# Mutating a nanobody against a bacterial exonuclease domain

Our target was a bacterial exonuclease domain-containing protein, and the sequence we used may be just one domain of it.

The target: MRQIVLDTETTGLEADQGHRIIEIGCLELKDRRQTGHNFWHYLNPDREIDAGAIAVHGLTNEFLADKPRFSMLAKELWDYLAGA

The starting binder, a 120-residue nanobody: QVQLQESGGGLVQAGGSLRLSCAASGSIFGIRGMGWYRQAPGKQRELVAAILSDGSTYYANSVKGRFTISRDNAANTVYLQMNSLKPEDTAVYYCNVLVRKGPISKSAYWGQGTQVTVSS

Here is the predicted structure of the unmutated complex.
Amino acid sequence: MRQIVLDTETTGLEADQGHRIIEIGCLELKDRRQTGHNFWHYLNPDREIDAGAIAVHGLTNEFLADKPRFSMLAKELWDYLAGA
Amino acid sequence: QVQLQESGGGLVQAGGSLRLSCAASGSIFGIRGMGWYRQAPGKQRELVAAILSDGSTYYANSVKGRFTISRDNAANTVYLQMNSLKPEDTAVYYCNVLVRKGPISKSAYWGQGTQVTVSS
Repeated sequence: MRQIVLDTETTGLEADQGHRIIEIGCLELKDRRQTGHNFWHYLNPDREIDAGAIAVHGLTNEFLADKPRFSMLAKELWDYLAGA
Repeated sequence: QVQLQESGGGLVQAGGSLRLSCAASGSIFGIRGMGWYRQAPGKQRELVAAILSDGSTYYANSVKGRFTISRDNAANTVYLQMNSLKPEDTAVYYCNVLVRKGPISKSAYWGQGTQVTVSS
């Protein structure tokens, strides 16, 4: 059985503040064992990251400035998840 | 496990300088960033400066132009050069290390803190 464990980092933690995903990590498991076929990408949120969020994840606007926006990665993510 | 050893705090006159050091040891593979936080009495802990594994940096607005973060990758040591110190910089300074060994595996480690006191 294929399972995907997914975790994200965002521009902030408060609900309903328009926060965006800045990092996506996916770990693939097959029969409860890691396959090593992972999905791990950074994203440019095109907005300021809250200082409280930087404290948690260590990602800055300067670091993310040259990363793709979510729309540019969405198909790769969908294809990765669909292989489940 | 990551162990952090901080040094370089102390008492200094306003306008003076201090250099903080934090050496990381133990299971140090996967360090994504190192940084400094500070907490003054009665205030929340705040991020002061951070340096990521690619060398990019962040500074709080209150310290920009006065503080410089740097890293010795061979020694896994981060430094905070603090110039033009002000009484409002008085706080306990904490080293922080963020480790991410995979897409899900992440941890944060904190030092014990070192006191910085800036007299007027």

Let's look at the site. One part consisted of strands carrying the target's acidic Asp7, Glu9 and Glu23, along with Val5, Gly25, Cys26, Leu27, Trp40 and Tyr42. The other was a helical stretch from Ala51 to His57, running into a loop that included Gly58 and Thr60.

Nothing here was measured at the bench: every structure and every change in binding came from a model. A script chose the mutations, and each round was compared with the best design so far, the incumbent. Mutations always refer to the nanobody, numbered straight along its chain rather than by an antibody scheme.

## Round 1: Pro103Ile

We began in CDR3, with Pro103Ile. The model could not place the starting nanobody reliably, so the proline had no known partners. When we introduced isoleucine, what we saw was looser predicted binding. The placement remained uncertain, leaving no contacts to explain why.

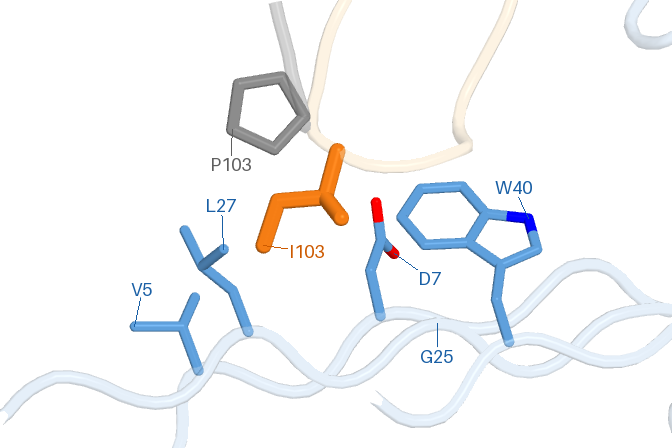
Pro103Ile near target Val5, Asp7, Gly25, Leu27 and Trp40, with the old binder laid onto the new pose and, as in all close-ups, the old side chain gray, the new one orange and target residues blue. Dashes in these pictures mark polar contacts in a single prediction; some don't hold up in repeat predictions, and the text doesn't count them.

## Round 2: Arg32Gly

Next, Arg32Gly removed a long, positive CDR1 side chain whose contacts were likewise unknown. At a quick pass, it seemed to hurt predicted binding. Neither version settled on the target, so the cause stayed open.

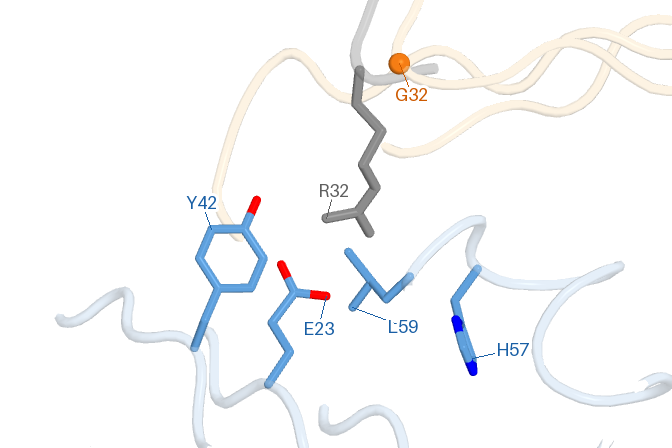
Arg32Gly beside target Glu23, Tyr42, His57 and Leu59.

## Round 3: Pro103Val

Pro103Val replaced the still unplaced proline with a small, branched residue. There was reason to expect weaker binding, though again no trustworthy structure told us why. The starting design remained the incumbent.

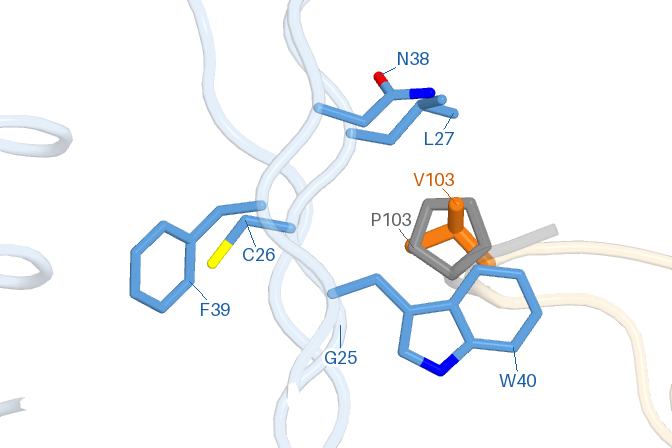
Pro103Val beside target Gly25, Cys26, Asn38 and Trp40.

## Round 4: Arg100Pro

Arg100Pro traded a CDR3 arginine, with no established partners, for a rigid ring. With proline in place, the model predicted looser binding. Lost charge or a constrained backbone could have been responsible, but both structures were too uncertain to say.

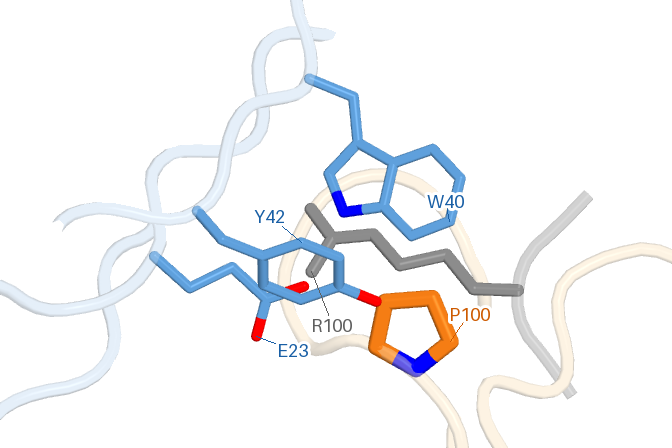
Arg100Pro near target Glu23, Trp40 and Tyr42, with the old binder laid onto the new pose.

## Round 5: Leu98Asn

Leu98Asn put a polar amide near the base of CDR3, where the leucine had no dependable contacts. At first look, it helped predicted binding enormously, and we had a new incumbent.

Now there was an interface to read. Asn98 hydrogen-bonded to the backbone of target Ala55 and rested against Val56. Backbone groups near the end of a helix often lack partners, and an amide can supply one where leucine cannot. That plausibly anchored the nanobody.

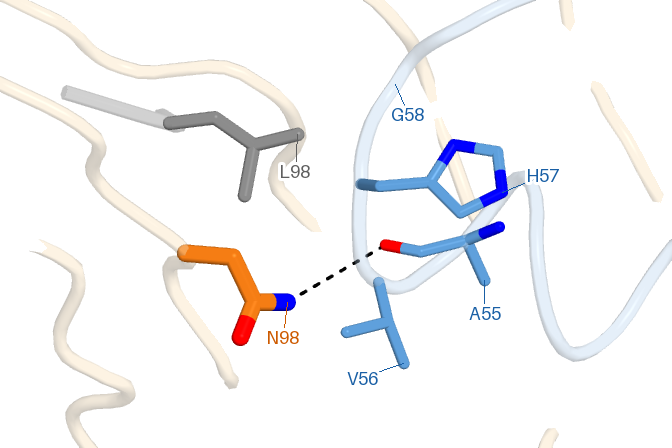
Leu98Asn beside target Ala55, Val56, His57 and Gly58.

## Round 6: Pro103Ile

Pro103Ile returned on the Asn98 background, where the proline nestled against target Gly25, Cys26, Asn38 and Trp40. We had reason to expect much weaker binding from this mutation. The model could no longer position the binder with confidence, suggesting that the docking depended on proline's compact shape or its hold on the loop.

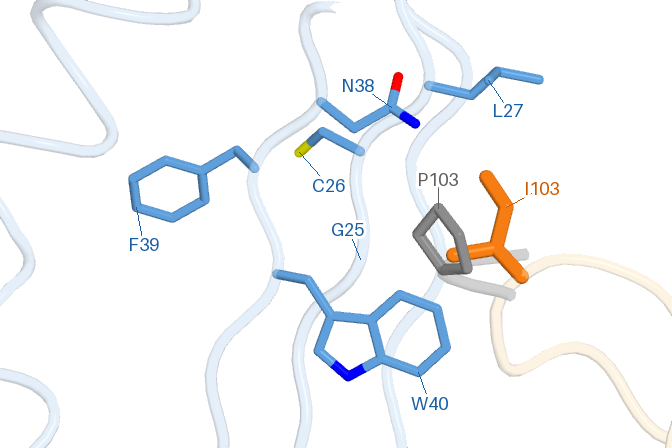
Pro103Ile with target Gly25, Cys26, Asn38 and Trp40.

## Round 7: Tyr58Ile

Over in CDR2, Tyr58Ile replaced an aromatic ring that leaned on target Ile54. Once we introduced it, predicted binding tightened, and this design became the incumbent.

Ile58 reached both Ile54 and Ala55, while the binder's Arg100 gained a salt bridge to target Asp7. A smaller aliphatic side chain probably suited the nonpolar helix face better and let the whole binder settle.

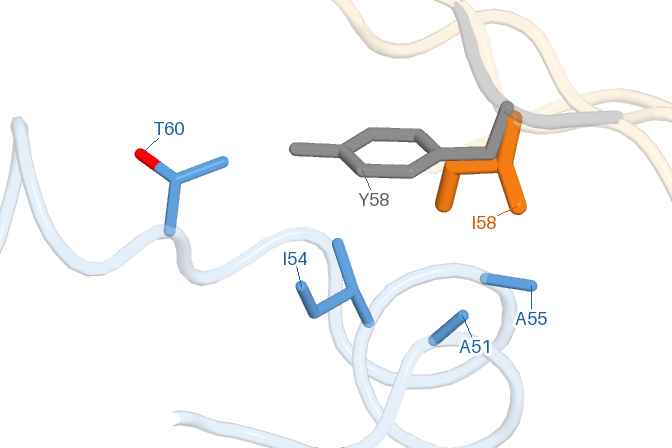
Tyr58Ile beside target Ala51, Ile54, Ala55 and Thr60.

## Round 8: Pro103Ile

With Ile58 in place, Pro103Ile came up again, the proline still lying against target Gly25, Cys26, Asn38 and Trp40. On a quick reading, it hurt predicted binding. Isoleucine touched the very same residues, so the contacts did not explain the loss. Perhaps proline mattered for shaping the loop.

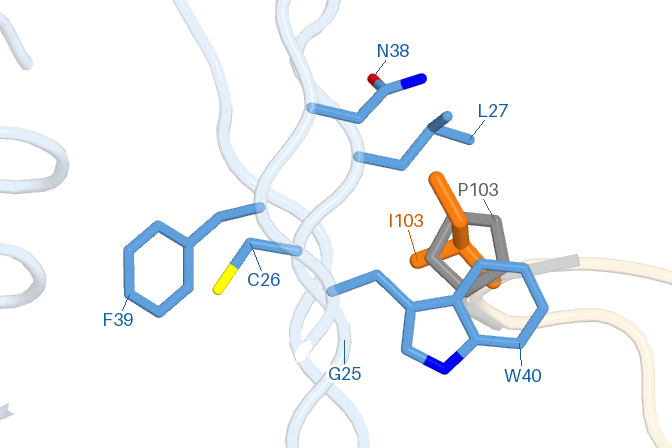
Pro103Ile among target Gly25, Cys26, Leu27, Asn38 and Trp40.

## Round 9: Ile104Val

One position along, Ile104Val trimmed a side chain that sat on target Val5, Asp7 and Leu27. There was reason to expect binding neither stronger nor weaker, and the incumbent stayed. Valine kept those partners and added Cys26, so either branched side chain apparently suited this largely nonpolar patch.

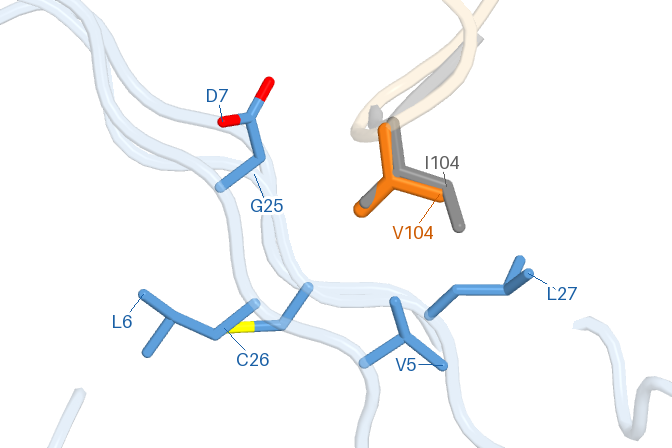
Ile104Val beside target Val5, Asp7, Cys26 and Leu27.

## Round 10: Gly33Val and Ser105Glu

Here Gly33Val and Ser105Glu arrived together. Gly33, in CDR1, only grazed target Ala55, and Ser105, in CDR3, had no lasting contact. When we introduced the pair, we saw tighter predicted binding, and both were carried into the new incumbent.

Val33 now pressed against Ala55, while Glu105 found no stable partner. The binder's Asn98 gained a hydrogen bond to the backbone of target Val56, and its Arg32 stopped resting on target His57. Filling a gap beside the helix is an attractive explanation, but neither mutation was tested alone, so the credit belonged to the pair.

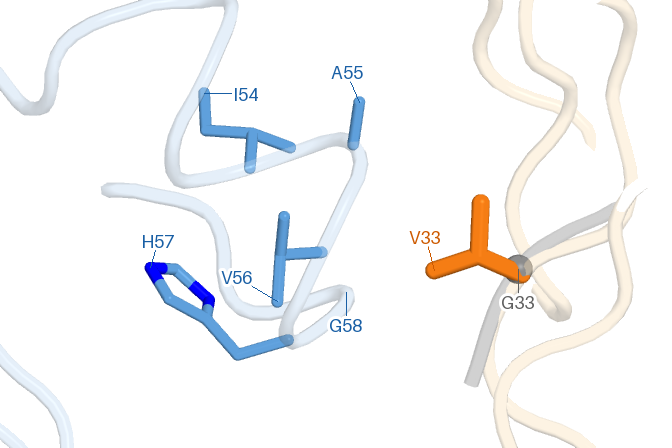
Gly33Val beside target Ile54, Ala55, Val56 and His57.

## Round 11: Ser107Tyr and Ala108Ser

Ser107Tyr and Ala108Ser changed two late CDR3 residues, neither in regular contact with the target. At a quick pass, they seemed neutral for predicted binding and were not kept. Both new side chains stayed off the target, which probably explains it. Elsewhere, the binder's Arg32 touched target His57 and its Lys106 met Asp7, without evident benefit.

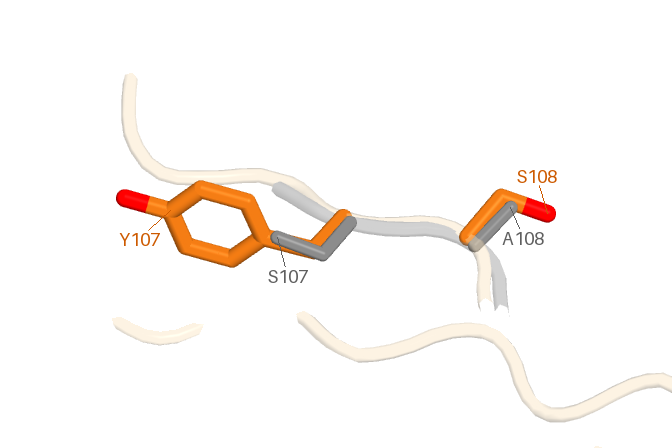
Ser107Tyr and Ala108Ser, with no target residue near enough to draw.

## Round 12: Ile104Val

Ile104Val was tried on the current incumbent, where the isoleucine still covered target Val5, Asp7 and Leu27. We could expect essentially unchanged binding. Valine again added Cys26, the binder's Arg100 leaned on target Glu23 and Trp40, and its Lys106 on Asp7. Notice that extra contacts did not have to mean a better design. Ile104 stayed.

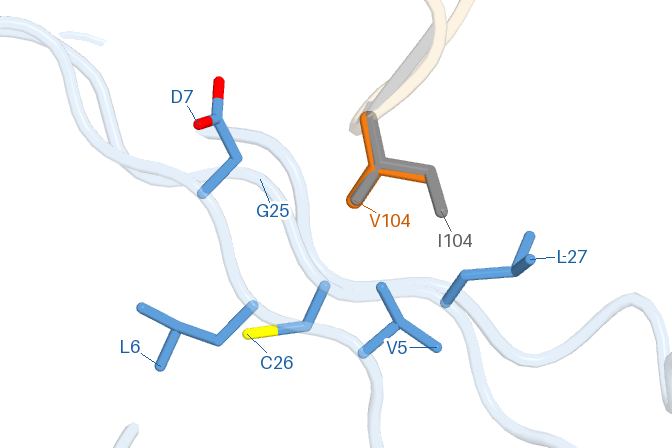
Ile104Val with target Val5, Asp7, Cys26 and Leu27.

## Round 13: Ser56Ala and Ile104Val

Now Ser56Ala accompanied Ile104Val. The CDR2 serine just brushed target Thr60, and Ile104 had its usual partners. With both introduced, predicted binding held steady, and the incumbent stood.

Ala56 had no persistent contact, Val104 added Cys26, and the binder's Arg100 and Lys106 touched target Glu23 and Asp7, respectively. Since valine alone had been neutral, the serine's hydroxyl probably contributed little.

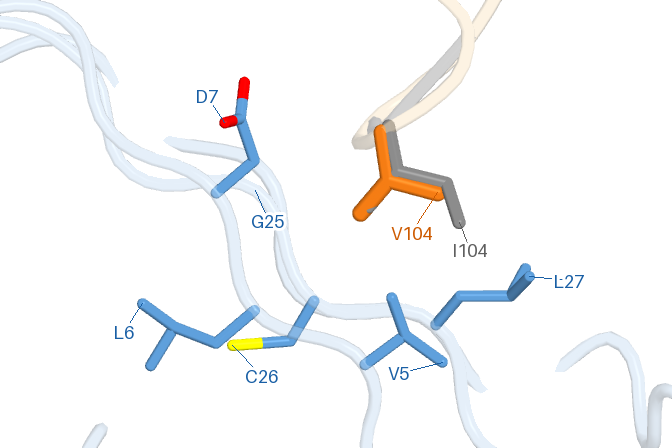
Ile104Val beside target Val5, Asp7, Cys26 and Leu27.

## Round 14: Lys101Arg

Lys101Arg exchanged positive side chains at a CDR3 position that only skimmed target Trp40. At a glance, predicted binding seemed unaffected. Arginine skimmed Trp40 just as lightly, presumably too peripheral to matter, and we kept the lysine.

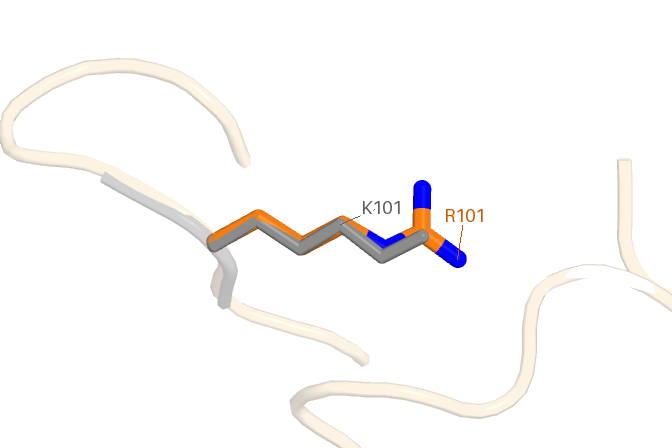
Lys101Arg, with no target residue close enough to show.

## Round 15: Pro103Ile and Ile104Leu

Pro103Ile and Ile104Leu altered neighbors on the target's strands. The proline sat against Gly25, Cys26, Asn38 and Trp40, and the isoleucine against Val5, Asp7 and Leu27. There was reason to expect that the pair weakened binding.

Ile103 added Leu27 to proline's partners, while Leu104 lost Asp7. The binder's Arg32 and Arg100 also picked up target His57 and Trp40, respectively. Pro103Ile had already been unfavorable alone, so we could not tell whether leucine did any harm.

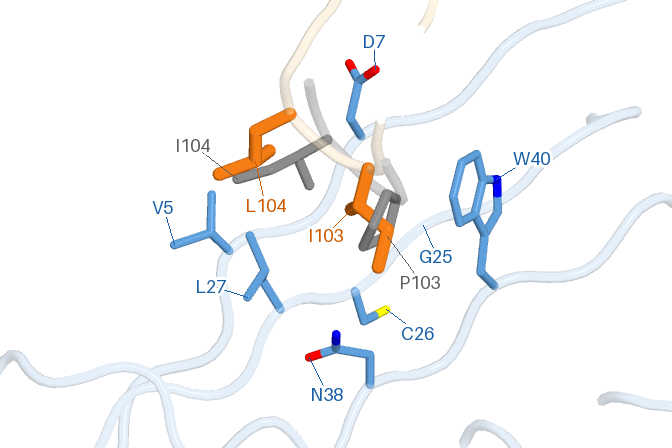
Pro103Ile and Ile104Leu beside target Val5, Asp7, Cys26, Leu27 and Trp40.

## Round 16: Ser107Tyr

Ser107Tyr then came by itself, replacing a serine with no sustained target contact. When we introduced it, we saw steady predicted binding, and the incumbent remained. The binder's Lys106 touched target Asp7, but the tyrosine engaged nothing consistently, suggesting that this position lay outside the interface.

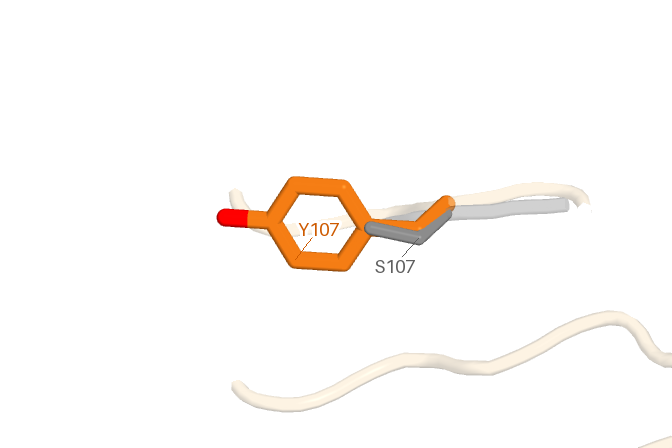
Ser107Tyr, with no target residue within drawing range.

## Round 17: Leu52Trp and Gly102Ser

Leu52Trp and Gly102Ser each added bulk. Leu52, in CDR2, fitted against target Ile54 and Gly58, while Gly102, in CDR3, made glancing contact with Trp40. A first look showed predicted binding badly hurt, with no reliable placement left. Tryptophan may have crowded the helix, or serine may have disfavored a turn that glycine allowed. We could not separate the two.

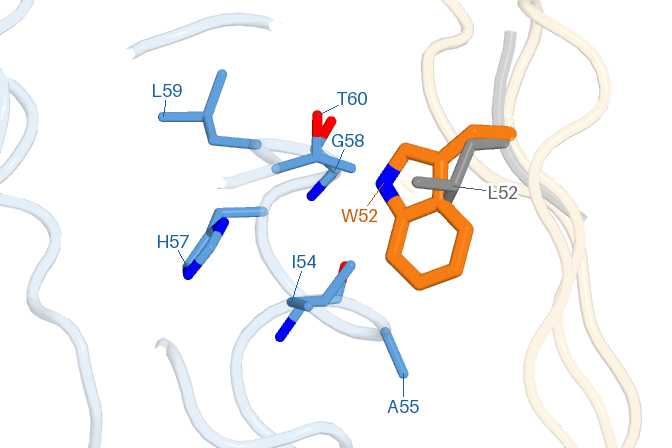
Leu52Trp near target Ile54, Ala55, Gly58 and Thr60, with the variant laid onto the earlier design's pose.

## Round 18: Arg100His

Arg100His replaced the arginine that formed salt bridges with target Asp7, Glu9 and Glu23. There was reason to expect far weaker binding.

His100 merely lay against Trp40, and new contacts from the binder's Ile104 to target Leu6 and from its Lys106 to Glu9 did not compensate. Histidine is shorter and mostly uncharged at neutral pH, so it probably could not satisfy the acidic cluster. Proline, also unfavorable here, lacked that reach and charge too.

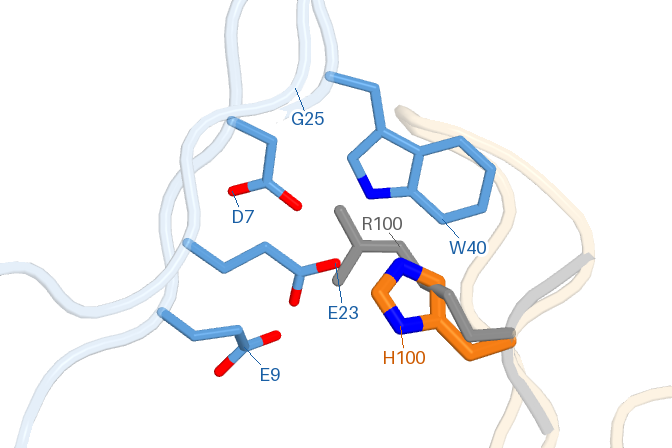
Arg100His beside target Asp7, Glu9, Glu23 and Trp40.

## Round 19: Val33Ile

Val33Ile added one carbon to the side chain resting on target Ala55. When we introduced it, what we saw was much looser predicted binding.

Ile33 still touched Ala55, but the binder's Asn98 no longer rested against target Val56, and its Ile104 lost Asp7. The space apparently accommodated valine and little more, so the extra bulk may have levered the binder out of position.

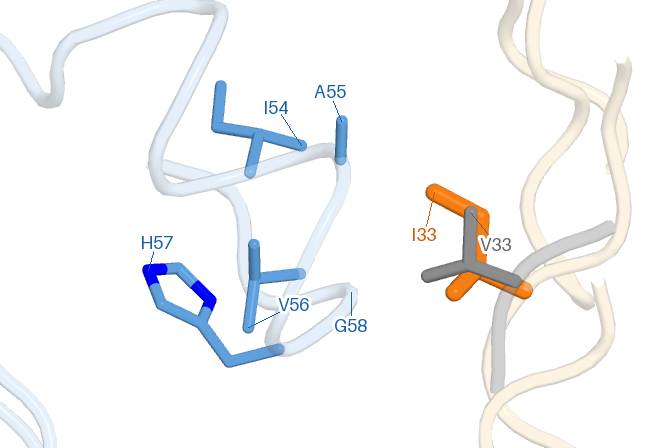
Val33Ile beside target Ile54, Ala55, Val56 and His57.

## Taking stock

The best design overall was the incumbent from round 10, carrying Gly33Val, Tyr58Ile, Leu98Asn and Ser105Glu. It had a confidently modelled interface and far better predicted binding than the start.

Its sequence: QVQLQESGGGLVQAGGSLRLSCAASGSIFGIRVMGWYRQAPGKQRELVAAILSDGSTIYANSVKGRFTISRDNAANTVYLQMNSLKPEDTAVYYCNVNVRKGPIEKSAYWGQGTQVTVSS

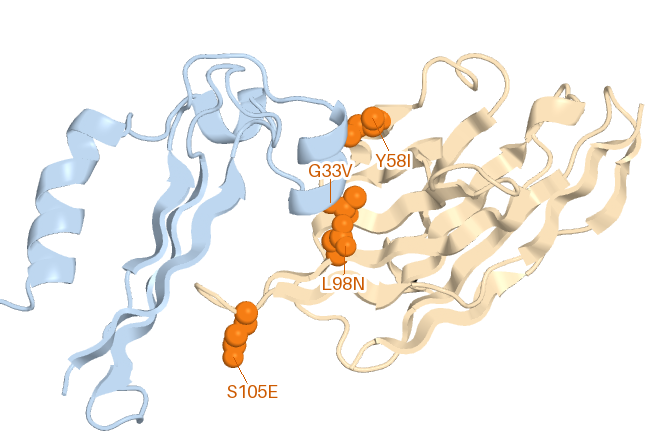
The whole final complex, with the target pale blue, the binder pale orange and side chains that differ from the start as orange spheres.

So what did this target want? At its helix, the predictions favored closely fitted aliphatic side chains. The binder's Val33, Leu47, Ala50 and Ile58 gathered around target Ala55, with Leu52 and Ile58 against Ile54. Among them, Asn98 supplied hydrogen bonds to the backbone of Ala55 and Val56.

At the acidic cluster, they favored long, positive side chains, with Arg100 the best-supported case. The binder's Lys106, never mutated, also paired with target Asp7 and Glu9. Its Arg32 paired with Glu23 and hydrogen-bonded to Tyr42 and the backbone of His57. Along the strands, the preference was for proline at binder position 103 and isoleucine or valine at 104.

The mutations at binder positions 56, 101, 107 and 108 offered little. What the predictions argued against was replacing Pro103 with a branched residue, giving up either Arg32 or Arg100, enlarging Val33, or adding bulk at 52 and 102 together.